# Fitting a helical minibinder to a DUF721 protein

This site poses a mixed chemical problem: leucine and methionine side chains lie along a helix, next to strands and among charged and polar groups. A binder has to cover the greasy surface while accommodating neighbors that are comfortable in water. The target is a DUF721 domain-containing protein from Burkholderiales, possibly one domain of it.

Target sequence: MRRPDAPPAPKTGGPAVPDPTPISQALAQHQGLARLGLLMQESQRRMALVAPALPGAMTRFVKPGPIDEDGWTLLAANAAVAAKLRQLQPRLEARLQEQGLQPSRVRIKVQQG

Starting minibinder, 83 residues: SRRARLLRRLRRAYRYAERVYRRDGLSEARELMREIRSVYRQARRGEISIREIREFLRFAVRFLRFMGGLSPAEAAEEAAEEQ

Co-folded model of the target and the binder:
Amino acid sequence: MRRPDAPPAPKTGGPAVPDPTPISQALAQHQGLARLGLLMQESQRRMALVAPALPGAMTRFVKPGPIDEDGWTLLAANAAVAAKLRQLQPRLEARLQEQGLQPSRVRIKVQQG
Amino acid sequence: SRRARLLRRLRRAYRYAERVYRRDGLSEARELMREIRSVYRQARRGEISIREIREFLRFAVRFLRFMGGLSPAEAAEEAAEEQ
Repeated sequence: MRRPDAPPAPKTGGPAVPDPTPISQALAQHQGLARLGLLMQESQRRMALVAPALPGAMTRFVKPGPIDEDGWTLLAANAAVAAKLRQLQPRLEARLQEQGLQPSRVRIKVQQG
Repeated sequence: SRRARLLRRLRRAYRYAERVYRRDGLSEARELMREIRSVYRQARRGEISIREIREFLRFAVRFLRFMGGLSPAEAAEEAAEEQ
């Protein structure tokens, strides 16, 4: 384990994780922010796991959304993308189940706009 | 001023979080509302720096997008103001 040198900066450039660039100390007293950040992080992790099951062109029209006890939300850019996601929904849920992630239910919402 | 502009951004972010809460009932939206109000009060009292308010707004906008709480136009406006 390499410890003796100055760390090459905290791994702030880590690909999926915002925690390498933490909120400043003044904001640390906002205790809810850490929880909200972890929720985003887990949702992004799930997106990375299911993205290979999506058609390649589709991934830029799908964003990860919140996780609650009833499921994980995917945000579709428009109704056509949402309809295709609904066709894929059992496959996406199976992929989450294969990884032992709970809840594995996927919900699909269309973004406003 | 920069502070006045940031205070306006905080009020707008609060309204976006409130809109999400009314639409979806997400406890996370209510949590974000509480945090925005706290930062807003600190900013009015001069208890938090311009840099810290900007850091918070980066997080808040990102979280609003995560909740599907911003239209593309609203997200573009926030991105433009981040500069």

All structures here, and all verdicts on whether binding rises, falls or holds, are computed rather than measured. Each candidate carries mutations in the binder and is compared with the baseline, the best design so far.

## Glu31Asp

Glu31, in helix 2, forms a salt bridge with target Arg35 and rests against target Leu36. If we swap in aspartate, does the binder hold on any differently?

Result: Yes, its predicted hold weakens. Both contacts survive, while binder Glu35 trades packing against target His30 for Gly32. The shorter side chain may reach its partners less comfortably.

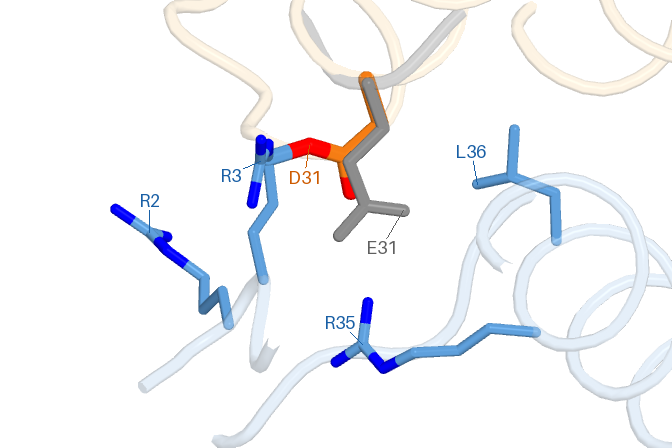
Glu31Asp near target Arg35 and Leu36, with the old side chain gray, the new one orange and target residues blue. Each close-up shows one of several predicted models, with close polar atoms joined by dashes; the text follows the consensus of the predictions, so the two can differ.

## Leu26Phe + Leu32Lys + Phe63Lys

Loop residue Leu26 grazes target Pro66. Leu32 in helix 2 and Phe63 in helix 3 meet target Leu36, and Phe63 also meets target Met40. If the baseline acquires these mutations, which way does binding move?

Result: Most likely far downward. The binder cannot be placed reliably. Burying lysine charges against nonpolar residues is a plausible cause, though no mutation is isolated.

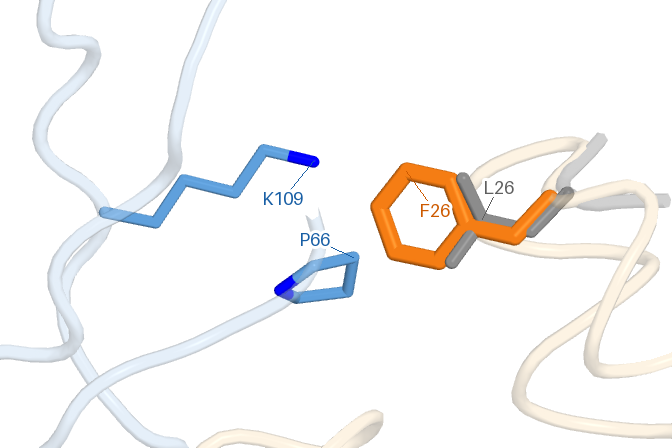
Leu26Phe, laid onto the earlier pose, near target Pro66 and Lys109.

## Asp24Glu

Asp24, in helix 1, pairs its charge with target Lys109. Is the glutamate variant a stronger binder than the baseline?

Result: No, it is predicted to be equivalent. The salt bridge persists, perhaps because the flexible lysine accommodates either length of acid. Asp24 stays.

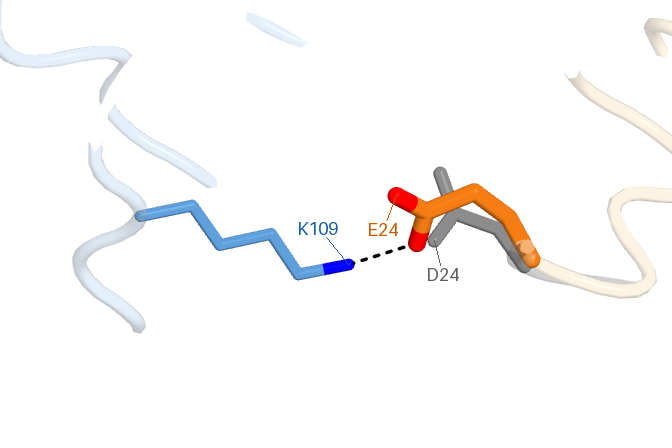
Asp24Glu beside target Lys109.

## Met67Tyr

Met67, in helix 3, lightly brushes target Pro66 and Leu75. Does swapping in tyrosine alter the binder's hold?

Result: Yes, the modelled hold is much weaker. Tyrosine settles against target Pro66, but the binder shifts, separating its Leu32 from target Leu36 and its Glu35 from target His30. The rigid ring may not fit where flexible methionine does.

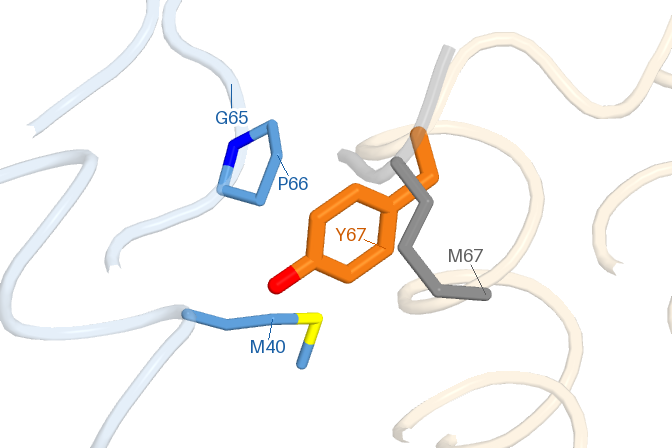
Met67Tyr with target Met40, Gly65 and Pro66.

## Asp24Trp

Here Asp24, the salt-bridge partner of target Lys109, becomes a large aromatic residue. Which way would binding move?

Result: Sharply downward, most likely. Tryptophan contacts target Leu75, Val110 and Gln111, but the bridge is gone. The pose shifts, and binder Glu28 also loses its bridge to target Arg35. The added packing apparently cannot repay these losses.

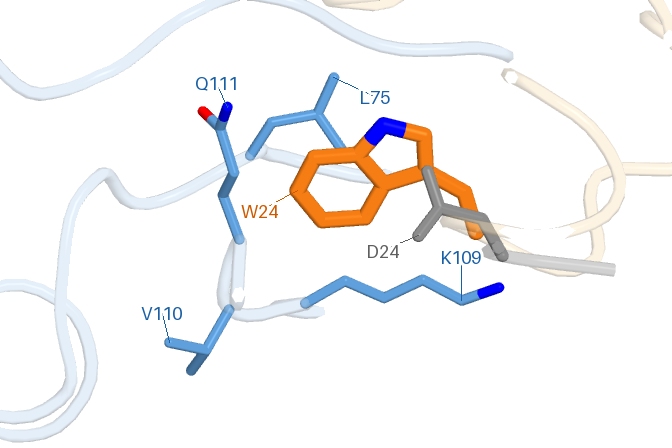
Asp24Trp, with the old binder laid onto the new pose, near target Leu75, Lys109, Val110 and Gln111.

## Glu55Arg

Glu55, in helix 3, only skims target Ile23 and Leu27. Is the arginine variant a stronger binder?

Result: No, predicted binding is equivalent, and Glu55 stays. Arginine finds no lasting partner, and the pose shifts. This peripheral position seems to tolerate either charge.

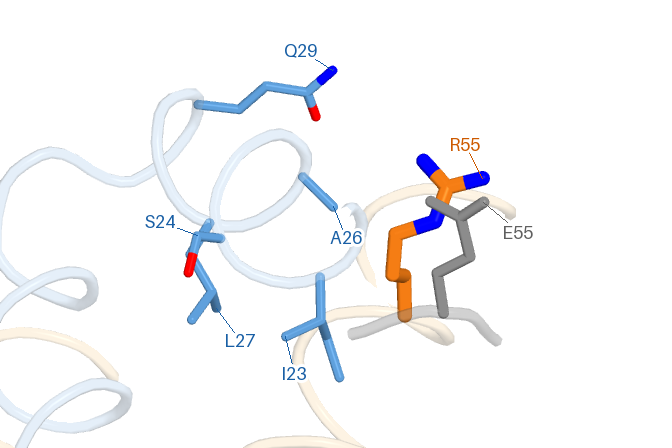
Glu55Arg near target Ile23, Ser24 and Leu27.

## Ser71Thr

Ser71, in a loop, makes glancing contact with target Gln112. With threonine there, does the binder hold on differently?

Result: Not really; the prediction is as before, and Ser71 stays. Threonine makes the same faint contact, so its extra methyl group probably buries little surface.

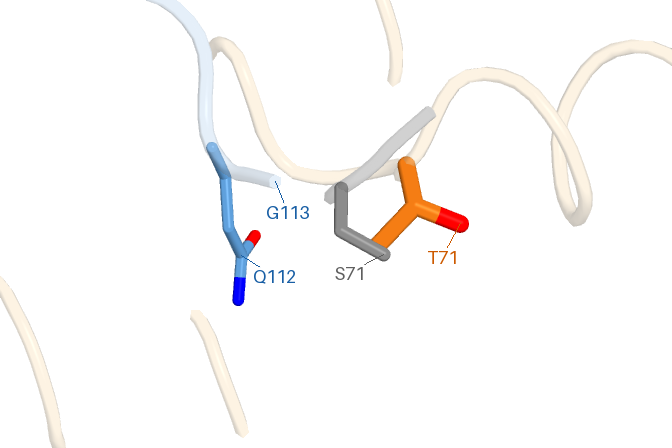
Ser71Thr near target Gln112 and Gly113.

## Glu31Gln + Glu35Phe + Arg62Tyr

In helix 2, Glu31 bridges to target Arg35, while Glu35 hydrogen-bonds to target His30 and touches target Leu33. Arg62, in helix 3, lies against target Pro18. Where would these mutations take binding?

Result: Far downward, by prediction, with no dependable bound arrangement. Losing charged and polar pairings may be responsible, but the individual effects cannot be separated.

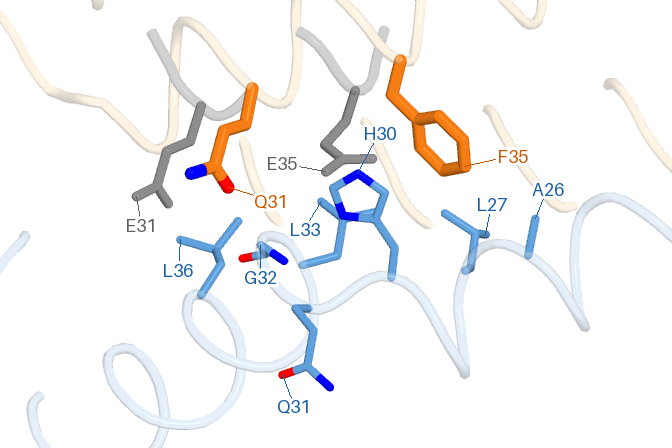
Glu35Phe and Glu31Gln near target His30, Gly32, Leu33 and Leu36.

## Phe59Leu + Phe66Met + Pro72Tyr

In helix 3, Phe59 covers target Leu33, Leu36, Gly37 and Met40, and Phe66 nestles among target Leu39, Met40, Ser43 and Pro64 through Pro66. Pro72, in helix 4, meets target Gly113. Is this variant a stronger binder?

Result: No, it is expected to be much weaker, and its placement is uncertain. Removing both rings plausibly hollows out the interface, although Pro72Tyr may contribute.

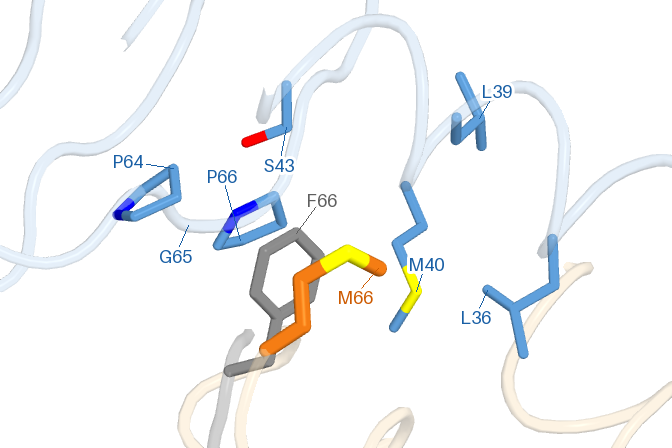
Phe66Met among target Leu36, Leu39, Met40, Ser43 and Pro66.

## Arg2Ala + Ser38Glu + Phe66Ile

Arg2, in helix 1, has no regular partner, and Ser38, in helix 2, grazes target His30. Phe66 sits between the target's helix and strand. Do these swaps change the binder's hold?

Result: Yes, the predicted hold falls greatly, and no trustworthy pose emerges. Branched isoleucine may fill the ring's space poorly, but it is not tested alone.

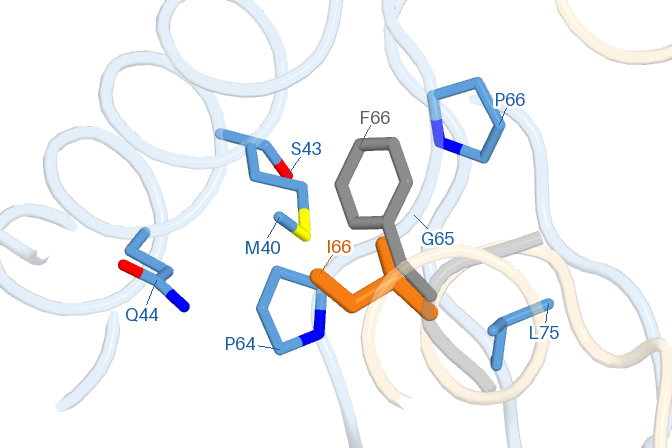
Phe66Ile, laid onto the earlier pose, near target Met40, Ser43 and Pro66.

## Phe66Met

Now Phe66, which spans from target Leu39 across to target Pro66, is the only residue changed. Which direction does binding take with methionine?

Result: Downward, most likely. Methionine retains only the contact with target Met40. Being hydrophobic seems insufficient here: a broad ring can touch helix and strand at once.

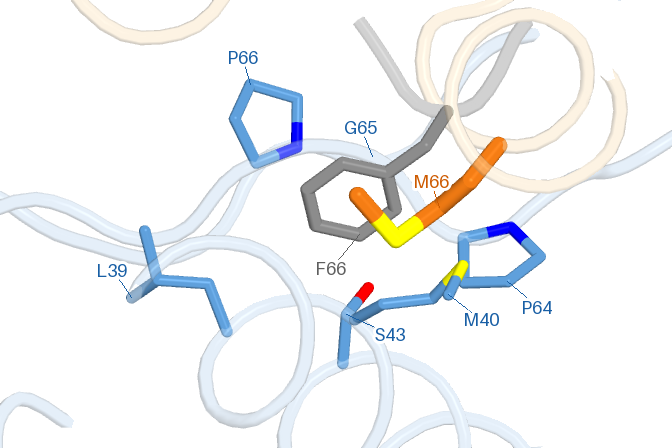
Phe66Met with target Leu39, Met40, Ser43 and Pro64 through Pro66.

## Glu52Tyr

Glu52, in helix 3, rests against target Ala26. Is the tyrosine variant a stronger binder?

Result: Yes, it is predicted to be stronger and becomes the baseline. Tyrosine lies against target Leu27 and hydrogen-bonds to target His30, while binder Phe56 loses its contact with that leucine. A ring tipped with a hydroxyl probably suits this partly greasy, partly polar edge.

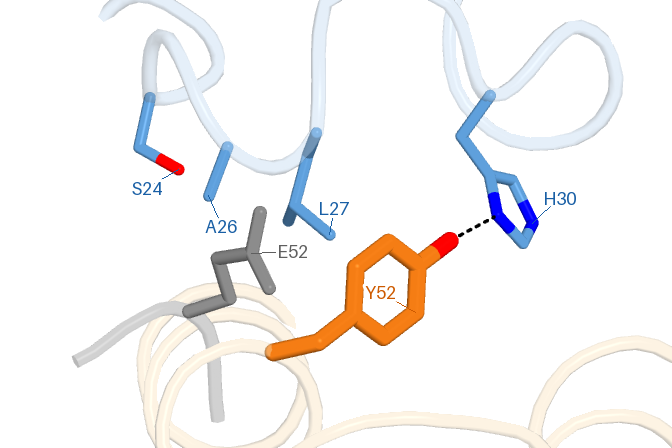
Glu52Tyr near target Ala26, Leu27 and His30.

## Tyr52Glu + Gly68Met + Glu77Ala

Tyr52 engages target Leu27 and His30, loop residue Gly68 skims target Leu75, and Glu77 in helix 4 has no stable contact. With these swaps, does the binder hold on differently?

Result: Yes, it loses much of its modelled hold. Glu52 and Ala77 find no partners, and Met68 just reaches target Gln111. The binder shifts, drawing its Phe66 off target Leu39 and Pro66. Losing tyrosine probably contributes, and replacing glycine may strain the loop.

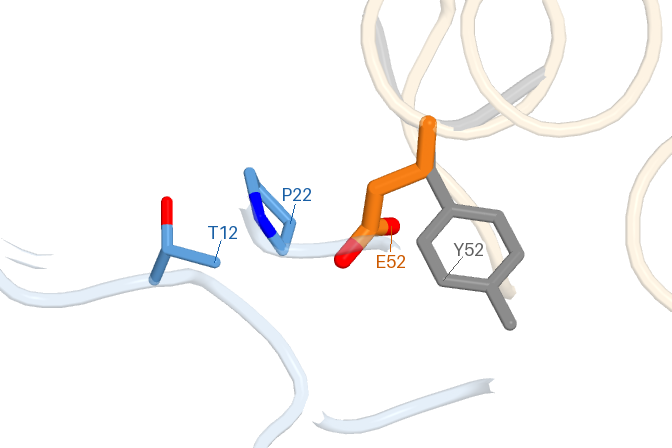
Tyr52Glu, with the old binder laid onto the new pose, near target Thr12 and Pro22.

## Leu26Tyr + Glu28Ser + Glu55Gly

Leu26 brushes target Pro66 and Asp68. Glu28, in helix 2, bridges to target Arg35 and touches target Leu36 and Leu39. In this baseline, Glu55 hydrogen-bonds to target Ser24 and meets target Ala26 and Leu27. Which way would these mutations move binding?

Result: Upward, most likely, and all three are carried forward. Tyr26 lies across target Pro66, Thr73 and Lys109, and binder Asp24 gains packing against that lysine. Ser28 makes only faint contacts, and Gly55 has none that last. As the pose shifts, binder Tyr52 leaves target Leu27 and His30. Better coverage of the strands may outweigh the losses, though no single mutation can take the credit.

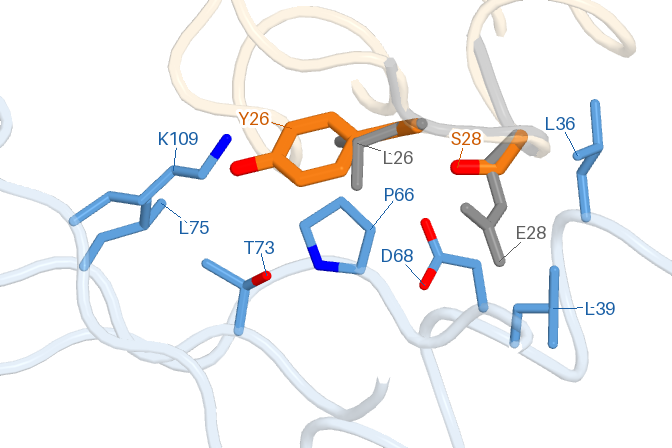
Leu26Tyr and Glu28Ser, with the old binder laid onto the new pose, near target Leu39, Pro66, Thr73 and Lys109.

## Glu18Gln + Tyr26Ser + Ser28Glu

Glu18, in helix 1, has no regular partner. Tyr26 covers target Pro66, Thr73 and Lys109, and Ser28 grazes target Leu36, Leu39 and Pro66. Is this variant a stronger binder?

Result: No, it is computed to be far weaker. Glu28 regains its bridge to target Arg35, but neither Ser26 nor Gln18 engages the target, and the pose moves. This suggests that the tyrosine's packing matters more than the restored bridge.

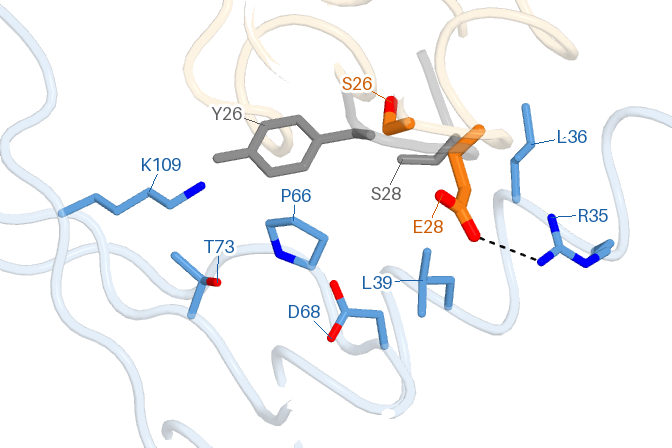
Ser28Glu and Tyr26Ser near target Arg35, Pro66, Thr73 and Lys109.

## Tyr40Ile

Tyr40, in helix 2, makes no sustained contact with the target. Does isoleucine change the binder's hold?

Result: Not really; predicted binding is unchanged, and Tyr40 stays. Isoleucine is equally unengaged, so the position probably lies outside the interface.

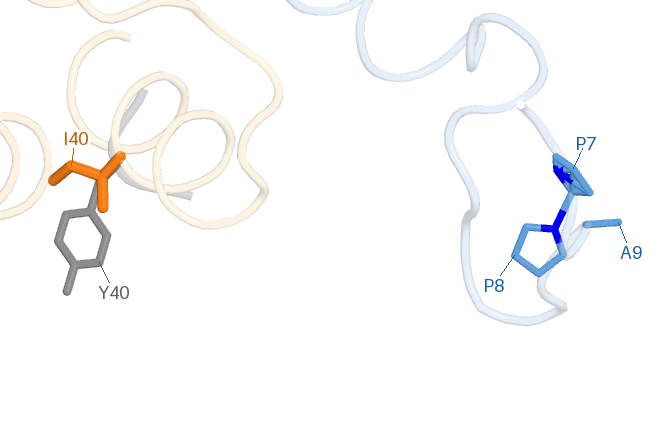
Tyr40Ile with target Pro7, Pro8 and Ala9.

## Arg41Glu

Arg41, also in helix 2, lacks a consistent target partner. Where would reversing its charge move binding?

Result: Probably nowhere, and the baseline stands. Glutamate finds no partner either, and is presumably too distant for its charge to matter.

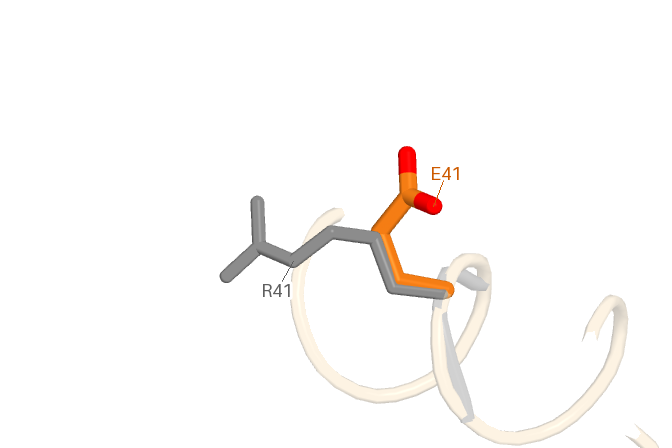
Arg41Glu, with the old binder laid onto the new pose and no target residue close enough to draw.

## Glu31Trp

Glu31 lies against target Arg35 and Leu36, forming a salt bridge with the arginine. Is the tryptophan variant a stronger binder?

Result: No, it is modelled as equivalent, so Glu31 stays. The pose shifts, and tryptophan touches both residues without the bridge. Its broad ring may compensate for the missing charge. Given the aspartate result, reach may matter more here than charge alone.

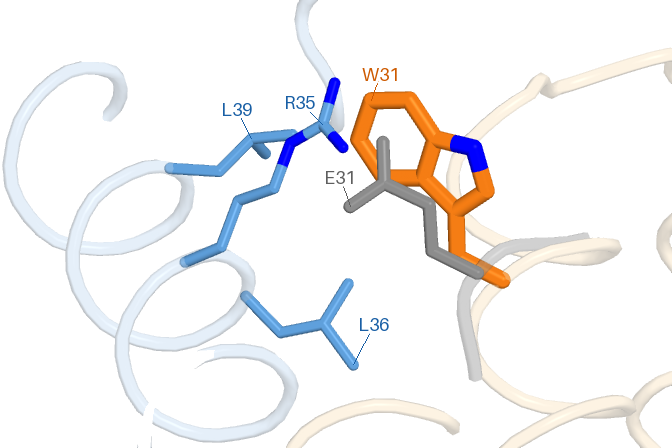
Glu31Trp near target Arg35, Leu36 and Leu39.

## Leu32Trp

Leu32 sits against target Leu36. If we swap in tryptophan, does the binder hold on any differently?

Result: Yes, its predicted hold is much poorer. Tryptophan reaches target Leu33 as well as Leu36, but the binder moves. Its bulk probably disturbs the fit of the surrounding interface.

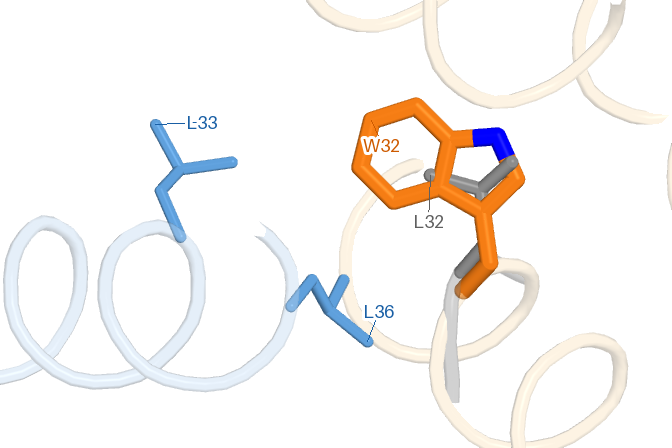
Leu32Trp, with the old binder laid onto the new pose, beside target Leu33 and Leu36.

## Leu26Tyr + Glu28Ser + Glu52Tyr + Glu55Gly

The best design overall carries these four mutations. It is predicted to bind far better than the start, and its interface is modelled with confidence.

Final sequence: SRRARLLRRLRRAYRYAERVYRRDGYSSARELMREIRSVYRQARRGEISIRYIRGFLRFAVRFLRFMGGLSPAEAAEEAAEEQ

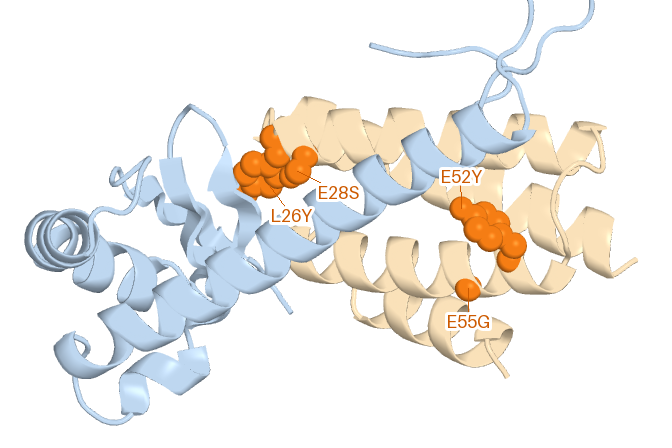
The final complex, with the target pale blue, the binder pale orange and side chains that differ from the start as orange spheres.

## What this target wants from a binder

The predictions favor a hydrophobic center, with binder Phe56, Phe59, Phe63 and Leu32 covering target Leu33, Leu36 and Met40. Binder Phe66 extends this patch to target Ser43, Gly65 and Pro66, and has the clearest individual case among the phenylalanines for keeping its ring.

At the strands, they favor an acid at binder position 24 to pair with target Lys109, alongside binder Tyr26, whose benefit appears in combination with Ser28 and Gly55. At the other edge they favor binder Tyr52, which in the final model joins binder Ser38 and Gln42 in hydrogen-bonding to target Gln29. Binder position 31 does better against target Arg35 with glutamate or tryptophan than with short aspartate.

The predictions argue against tryptophan at binder positions 24 and 32, tyrosine at 67 and, less certainly, lysines in the hydrophobic center. The mutations tried at binder positions 40, 41 and 71 make little difference. A larger side chain can add contacts and still lower predicted binding, so check what it displaces as well as what it touches.